The surface covered by this nanobody lies on a sulfurtransferase from Gammaproteobacteria and is built from helices, short strands and the loops between them. It combines acidic side chains with a hydrophobic patch.

The target sequence is: MIIPASDLITAAKSNCDCLDHVQAKLFFDRNEDTIVIDVREPKEAESSKLKESVNIPRGLLEMKIMDICDKHDAPILVHCKTGGRASLSANTLQIMGYSNVHVIVADYDDLKMTFG

The starting nanobody is: QVQLVESGGGLVQAGGSLRLSCAASGSIIVILKSGWYRQAPGKERELVAAIGRRGRTDYADSVKGRFTISRDNAKNTVYLQMNSLKPEDTAVYYCNFDLIRKRGSLPLRGDYWGKGTPVTVSS

In silico complex, binder last:
């Protein structure tokens, strides 16, 4: 039996602190050191990105995250287009030992309007 | 690559004012923190003032009330307004940026320092 992607994402979200776009903005504003990671593909980020975000495609995240964030308790917000890829990414970061990872579960257009 | 250009130093009499500026240029994605350090001859480099990405400031006790850090995000520039200068403020002043730049298509965080701007305060 092959597990559907939706089941994998549902499980990942249950292991993560999930925020909508309003909650994510409040978190960002309260935590000056927050690193916002966009795990979308480069072409998606080239067409539109959040002003304060840093793009690391999901497929490279584990290999590159320490180049920008080497403190285990640093506040991290992870987003993608809708939250699926971000949820899977957050679980991997938690396995690596990042203890302060939060997933933005929101449509990118809403997130863009809120973050700018 | 990231380049820092400092300006505004020089010789000033005690009680006078100077305004330092430092502009960062290159493939910058985000500036996380910027600030000014200083080093007098024979002494260690010390923090003077820092400003965070959302505007939170931090000052050395010796300069509180006399120095003001500010920034212009559109120009990637940080400023230090130095008022009521004392001979003890004589030092080389260095700007510093903690920032994420683009290396190829991928981000890389680094700590970048200016070349230094001499400030001399005569009595």

Residues are numbered sequentially along each chain, without an antibody numbering scheme. All structures and all gains or losses in binding are computed, and none has been checked by experiment.

At the outset, the binder's CDR2 faces the acidic side of the site, with Arg53, Arg54 and Arg56 forming salt bridges to the target's Glu52, Asp29 and Glu32, respectively. CDR1 rests against the target's Ile35 and Val54. CDR3 covers the target's Val54, Ile56, Leu60, Lys64, Asp67 and Ile68. Substitutions are always made in the binder, each trial building on the running best, which is initially the starting design.

Trial 1 combines R53L and R109L, and the modelled interaction gets far weaker. The binder's Arg53 had packed on the target's Phe28, hydrogen-bonded with Glu32 and Thr34, and paired with Glu52. Its Arg109, in CDR3, had lain against the target's Ile68 and bonded to the backbone there and at Asp67. Leucine has neither arginine's charge nor its side-chain donors, but the variant has no reliable placement, and either change could be responsible.

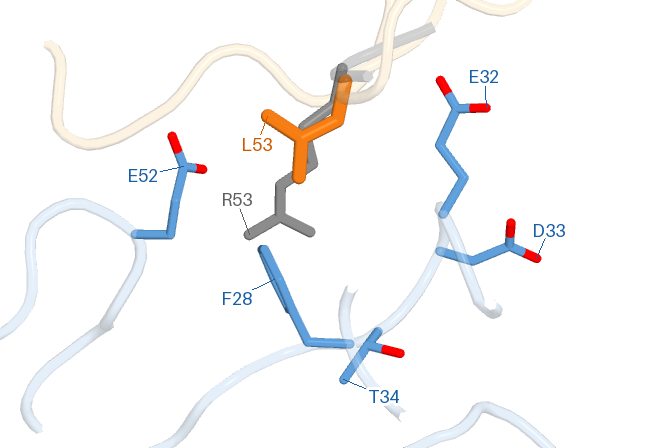
R53L, with the variant laid onto the earlier pose near the target's Phe28, Glu32, Thr34 and Glu52; the old side chain is gray, the new one orange and target residues blue. The close-ups each come from a single predicted structure, whose polar contacts are dashed; the text follows the consensus of the predictions, so the two can differ.

Trial 2, L106Y, is predicted to improve binding. At this CDR3 position, tyrosine packs against the target's Leu60 and Lys64, just as leucine did. The partners are unchanged, so the gain may come from a broad ring covering Leu60 and the hydrocarbon part of the lysine more fully. This variant becomes the running best.

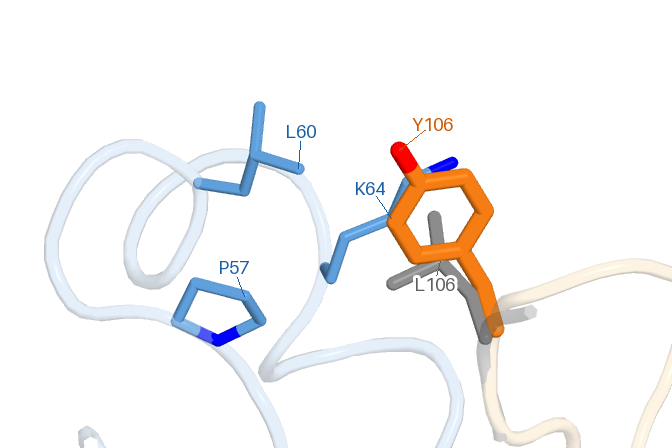
L106Y beside the target's Pro57, Leu60 and Lys64.

With I29D in trial 3, computed binding stays about level. Aspartate touches the target's Val54 as isoleucine did, suggesting that this CDR1 position need not be hydrophobic. Elsewhere the binder's Val30 meets the target's Glu52, but its Arg54 leaves Phe28 and its Arg103 approaches the like-charged Lys64. The substitution is not kept.

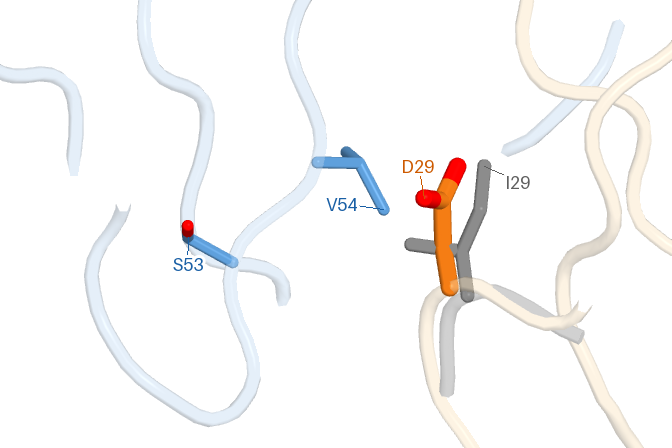
I29D next to the target's Ser53 and Val54.

Trial 4 introduces I100Y, which is computed to be highly unfavorable. The binder's Ile100 had nestled against the target's Val54 and Ile68, and with tyrosine no dependable complex emerges. A large ring with a polar tip probably fits poorly where a compact, branched side chain sat.

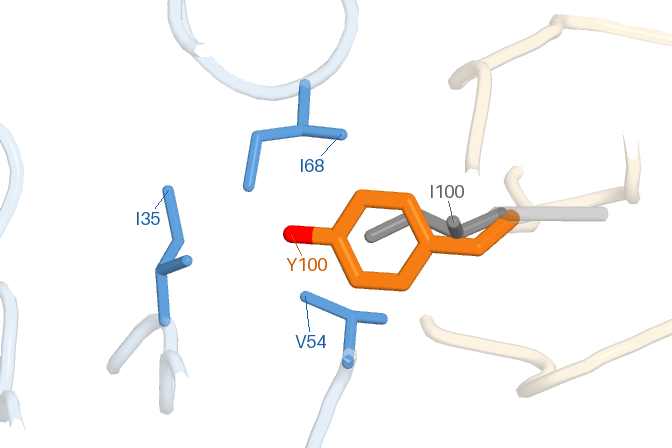
I100Y with the target's Ile35, Val54 and Ile68.

In trial 5, I29Q and R54T together come out ahead in the prediction. The binder's Gln29 keeps the contact with the target's Val54. Its Arg54 had a salt bridge to Asp29 and a hydrogen bond to the Phe28 backbone, but sat near the target's positive Lys25. Threonine gives these up, still packs on Phe28, Asp29 and Glu32, and adds a hydrogen bond to Glu32. The binder's Val30 also settles against Glu52 and Val54, and its Arg56 bonds to the Asp29 backbone. Relief of charge repulsion may help, though the credit belongs to the pair, and both are carried forward.

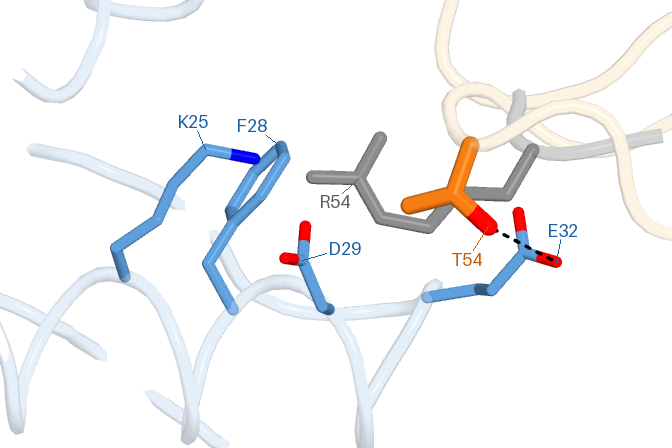
R54T among the target's Lys25, Phe28, Asp29 and Glu32.

Trial 6 makes the reversions T54R and Y106L, and computed binding goes down. Arginine regains its salt bridge with the target's Asp29 but lacks threonine's hydrogen bonds to Glu32, while leucine still touches Leu60 and Lys64. Several supporting contacts vanish, including a salt bridge from the binder's Arg103 to the target's Asp67. Gln29 is still present, so it does not sustain the gains by itself. The running best stands.

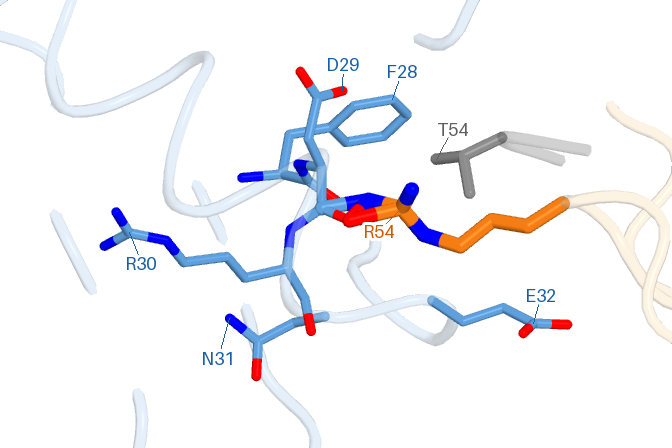
T54R alongside the target's Phe28, Asp29 and Glu32.

L32S, in trial 7, makes little difference to the prediction. The binder's Leu32 had packed on the target's Ile35, whereas the short serine finds no lasting partner. The binder's Arg53 meanwhile shifts its hydrogen bonds from the backbone of Thr34 and Glu52 to that of Phe28, Asn31 and Glu32. The leucine contact appears dispensable or compensated, and serine is not adopted.

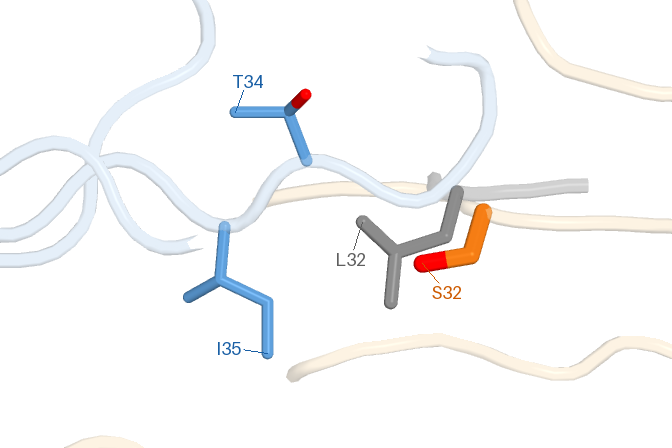
L32S near the target's Thr34 and Ile35.

Trial 8 pairs I31P with R109F, and the variant falls far behind in the prediction. The binder's Ile31 only grazed the target's Glu52, while Arg109 held Asp67 and Ile68. Proline could distort CDR1, and a rigid ring could sit badly against Ile68, but the variant's placement is too uncertain to tell.

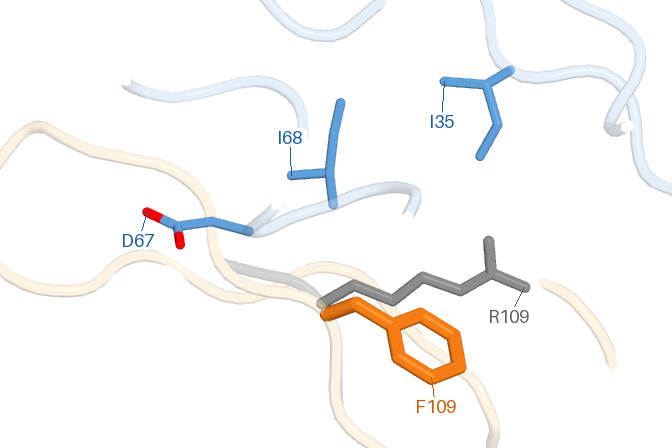
R109F with the target's Ile35, Asp67 and Ile68.

For Q29F and R109Q in trial 9, computed binding drops sharply, and again no trustworthy complex forms. Phenylalanine adds bulk where the binder touched the target's Val54. Glutamine remains polar but lacks the reach and charge of the arginine beside Asp67 and Ile68. Their effects cannot be separated.

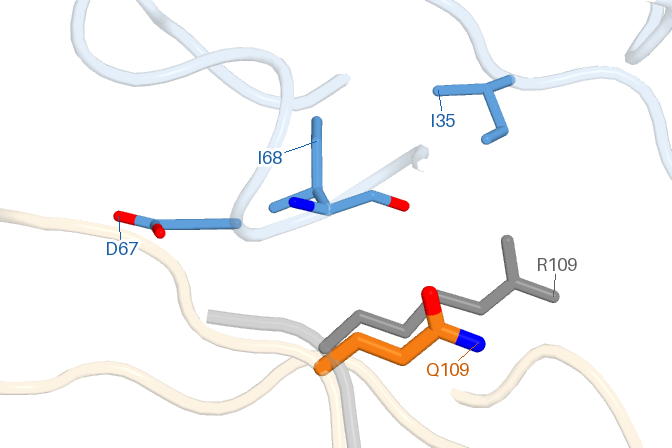
R109Q with the target's Ile35, Asp67 and Ile68.

Trial 10 tests G55S, leaving the modelled interaction essentially unchanged. Glycine and serine alike only brush the target's Glu32, so this CDR2 position seems to have room for a small side chain. The salt bridge from the binder's Arg103 to Asp67 disappears without evident cost. Glycine stays.

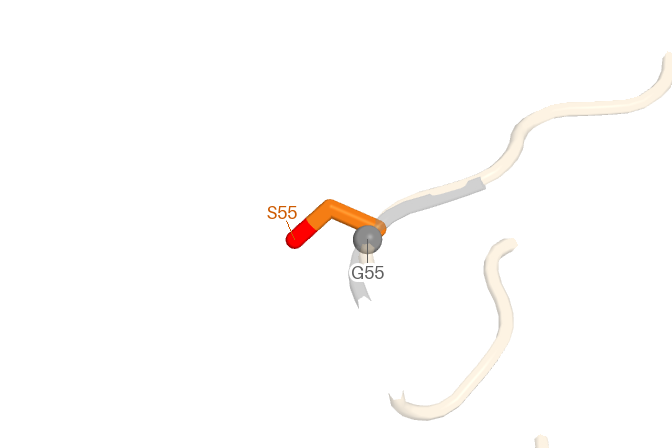
G55S, with no target residue close enough to be drawn.

R53Y and P107V, in trial 11, are predicted to impair binding severely, and the model cannot place the variant with confidence. Tyrosine cannot reproduce the salt bridge from the binder's Arg53 to the target's Glu52. The binder's Pro107 had packed on Ile56 and Ile68, and valine, although hydrophobic, lacks the ring that may hold CDR3 in shape. Either loss could matter.

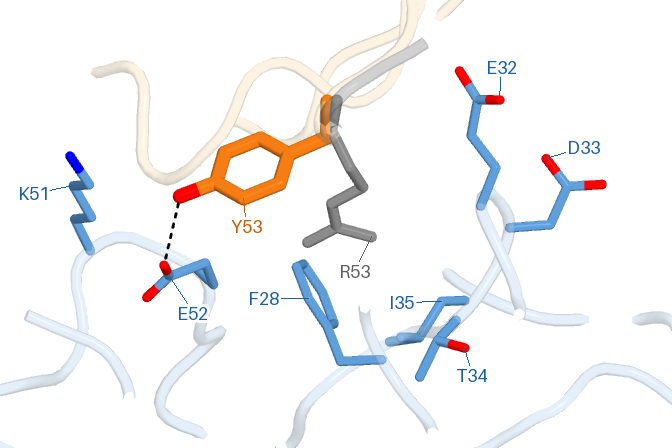
R53Y amid the target's Phe28, Glu32, Thr34 and Glu52.

Trial 12 brings G52P and R109I, and the modelled interaction becomes much weaker, with no well-defined binding mode. The binder's Gly52 made only glancing contact with the target's Glu32, but proline there would constrain the backbone right beside Arg53. Isoleucine puts a short, branched group where arginine extended along the target's Ile68. Both are plausible causes.

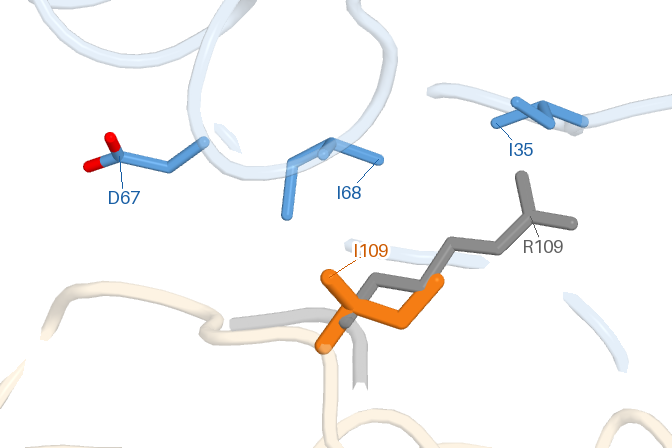
R109I near the target's Ile35, Asp67 and Ile68.

In trial 13, L108F with R109G comes out behind in the prediction. Phenylalanine packs on the target's Asp67, as leucine did. Glycine preserves the backbone-to-backbone hydrogen bond with Asp67, which needs no side chain, but loses the packing and hydrogen bond at Ile68. The binder's Arg53 also lets go of Glu52. These losses could explain the decline, and the pair is discarded.

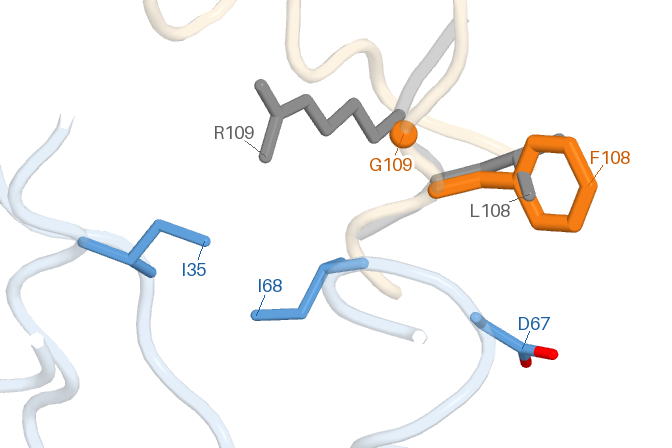
R109G and L108F by the target's Ile35, Asp67 and Ile68.

Trial 14 makes R53F alone, and computed binding falls steeply, leaving no credible pose. A phenyl ring might pack on the target's Phe28, but it cannot donate hydrogen bonds to the Thr34 and Glu52 backbone or pair with the Glu52 carboxylate. This isolated change suggests that arginine's polar network anchors the interface.

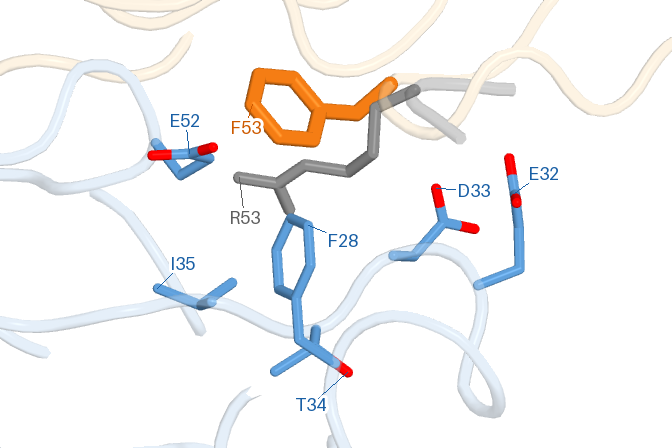
R53F facing the target's Phe28, Glu32, Thr34 and Glu52.

R53I and R109L, in trial 15, are computed to be strongly unfavorable. Aliphatic groups replace the arginines that held the target's Glu52 and Ile68, and the binder's position is unresolved. In light of trial 14, losing Arg53 may be enough to account for this.

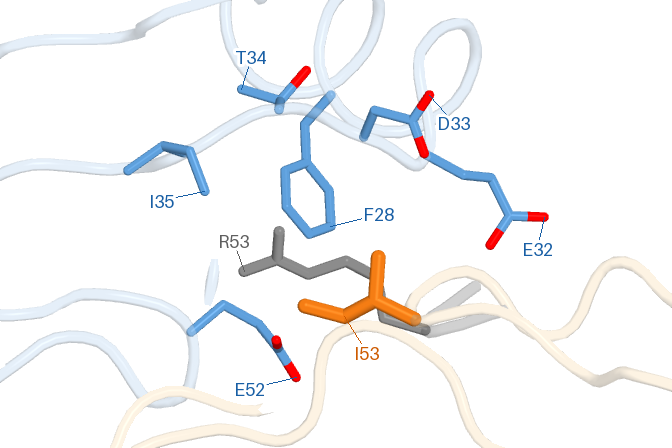
R53I, with the variant laid onto the earlier pose near the target's Phe28, Glu32, Thr34 and Glu52.

Trial 16 combines R56M and R109L, which are predicted to impair binding greatly. Methionine loses the hydrogen bond from the binder's Arg56 to the target's Asp29 backbone and merely skims Glu32. Leucine keeps the Asp67 backbone bond and the packing on Ile68, but not the hydrogen bond to Ile68. The binder's Arg103 and Leu108 also release Asp67. Removing two positive charges may be costly against so acidic a surface.

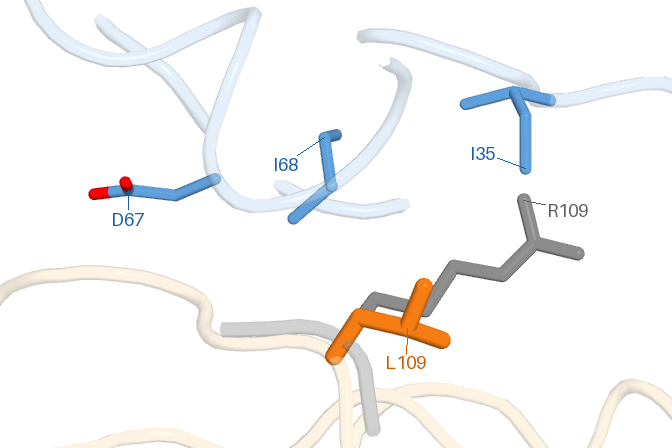
R109L beside the target's Ile35, Asp67 and Ile68.

With G52T and Y106F in trial 17, computed binding barely moves. The binder's Thr52 packs on and hydrogen-bonds to the target's Glu32, which glycine hardly reached, while Thr54 loses its backbone bond to that residue. Phenylalanine retains tyrosine's contacts with Leu60 and Lys64, hinting that the ring matters more than the hydroxyl, although the two changes could offset each other. Neither is kept.

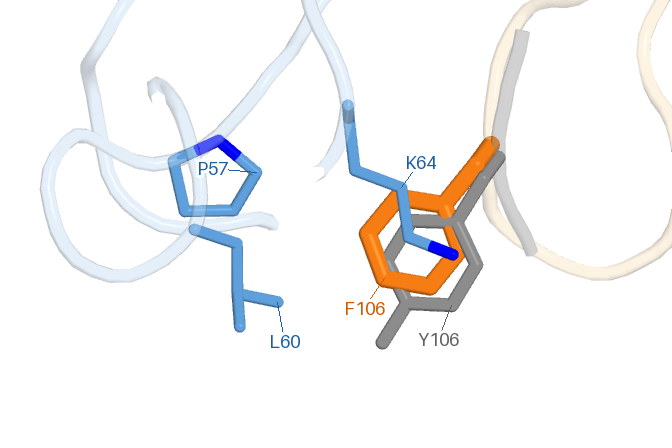
Y106F against the target's Pro57, Leu60 and Lys64.

Trial 18 joins D98N with L108F, and the modelled interaction gets stronger. Neither aspartate nor asparagine at this CDR3 position holds a steady target contact, and phenylalanine packs on the target's Asp67 like leucine before it, so the contacts do not explain the gain. Shedding a negative charge near an acidic target may help, as may the larger ring. Both are kept, and L108F's presence here points toward R109G as the liability in trial 13.

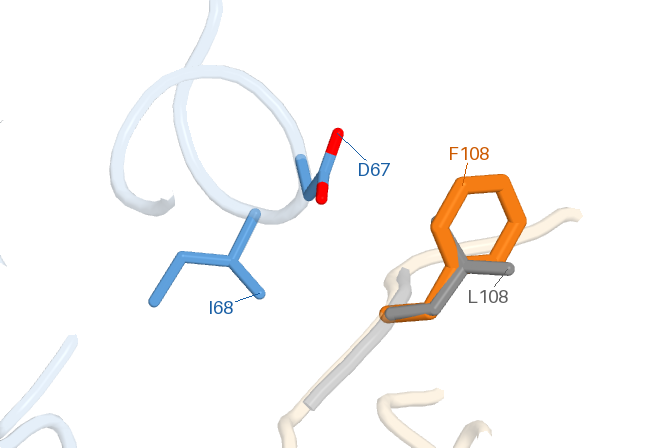
L108F next to the target's Asp67 and Ile68.

The overall best design carries I29Q, R54T, D98N, L106Y and L108F. It comes out far ahead of the start in the prediction, with a confidently modelled interface.

Its sequence is: QVQLVESGGGLVQAGGSLRLSCAASGSIQVILKSGWYRQAPGKERELVAAIGRTGRTDYADSVKGRFTISRDNAKNTVYLQMNSLKPEDTAVYYCNFNLIRKRGSYPFRGDYWGKGTPVTVSS

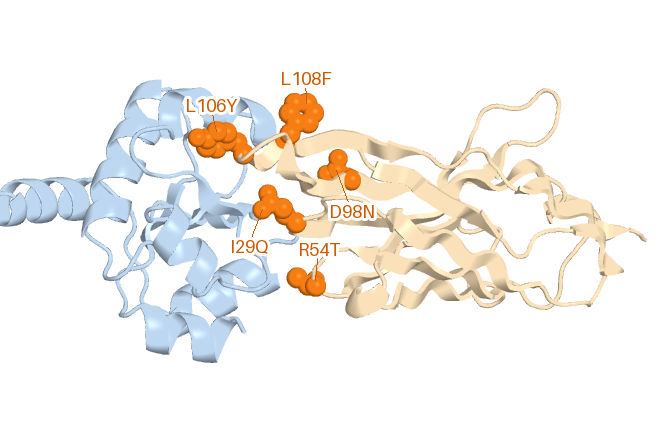
The whole final complex, with the target pale blue, the binder pale orange and side chains that differ from the start as orange spheres.

The predictions favor a binder with arginine at position 53, pairing with the target's Glu52 and bonding to nearby backbone, and a compact hydrophobic residue at 100 against Val54 and Ile68. They also favor keeping Arg109 beside Asp67 and Ile68: every variant lacking it fares worse, although it is never changed alone. An aromatic ring at binder position 106 suits the target's Leu60 and Lys64, with Pro107 retained over Ile56 and Ile68. Thr54 in the binder, facing Glu32, is favored together with Gln29, as is Phe108 together with Asn98. Binder positions 29, 32 and 55 tolerate the polar replacements tried. The changes to avoid are hydrophobic replacements for the anchoring arginines, a bulky ring at 100 and, less certainly, prolines at 31 or 52.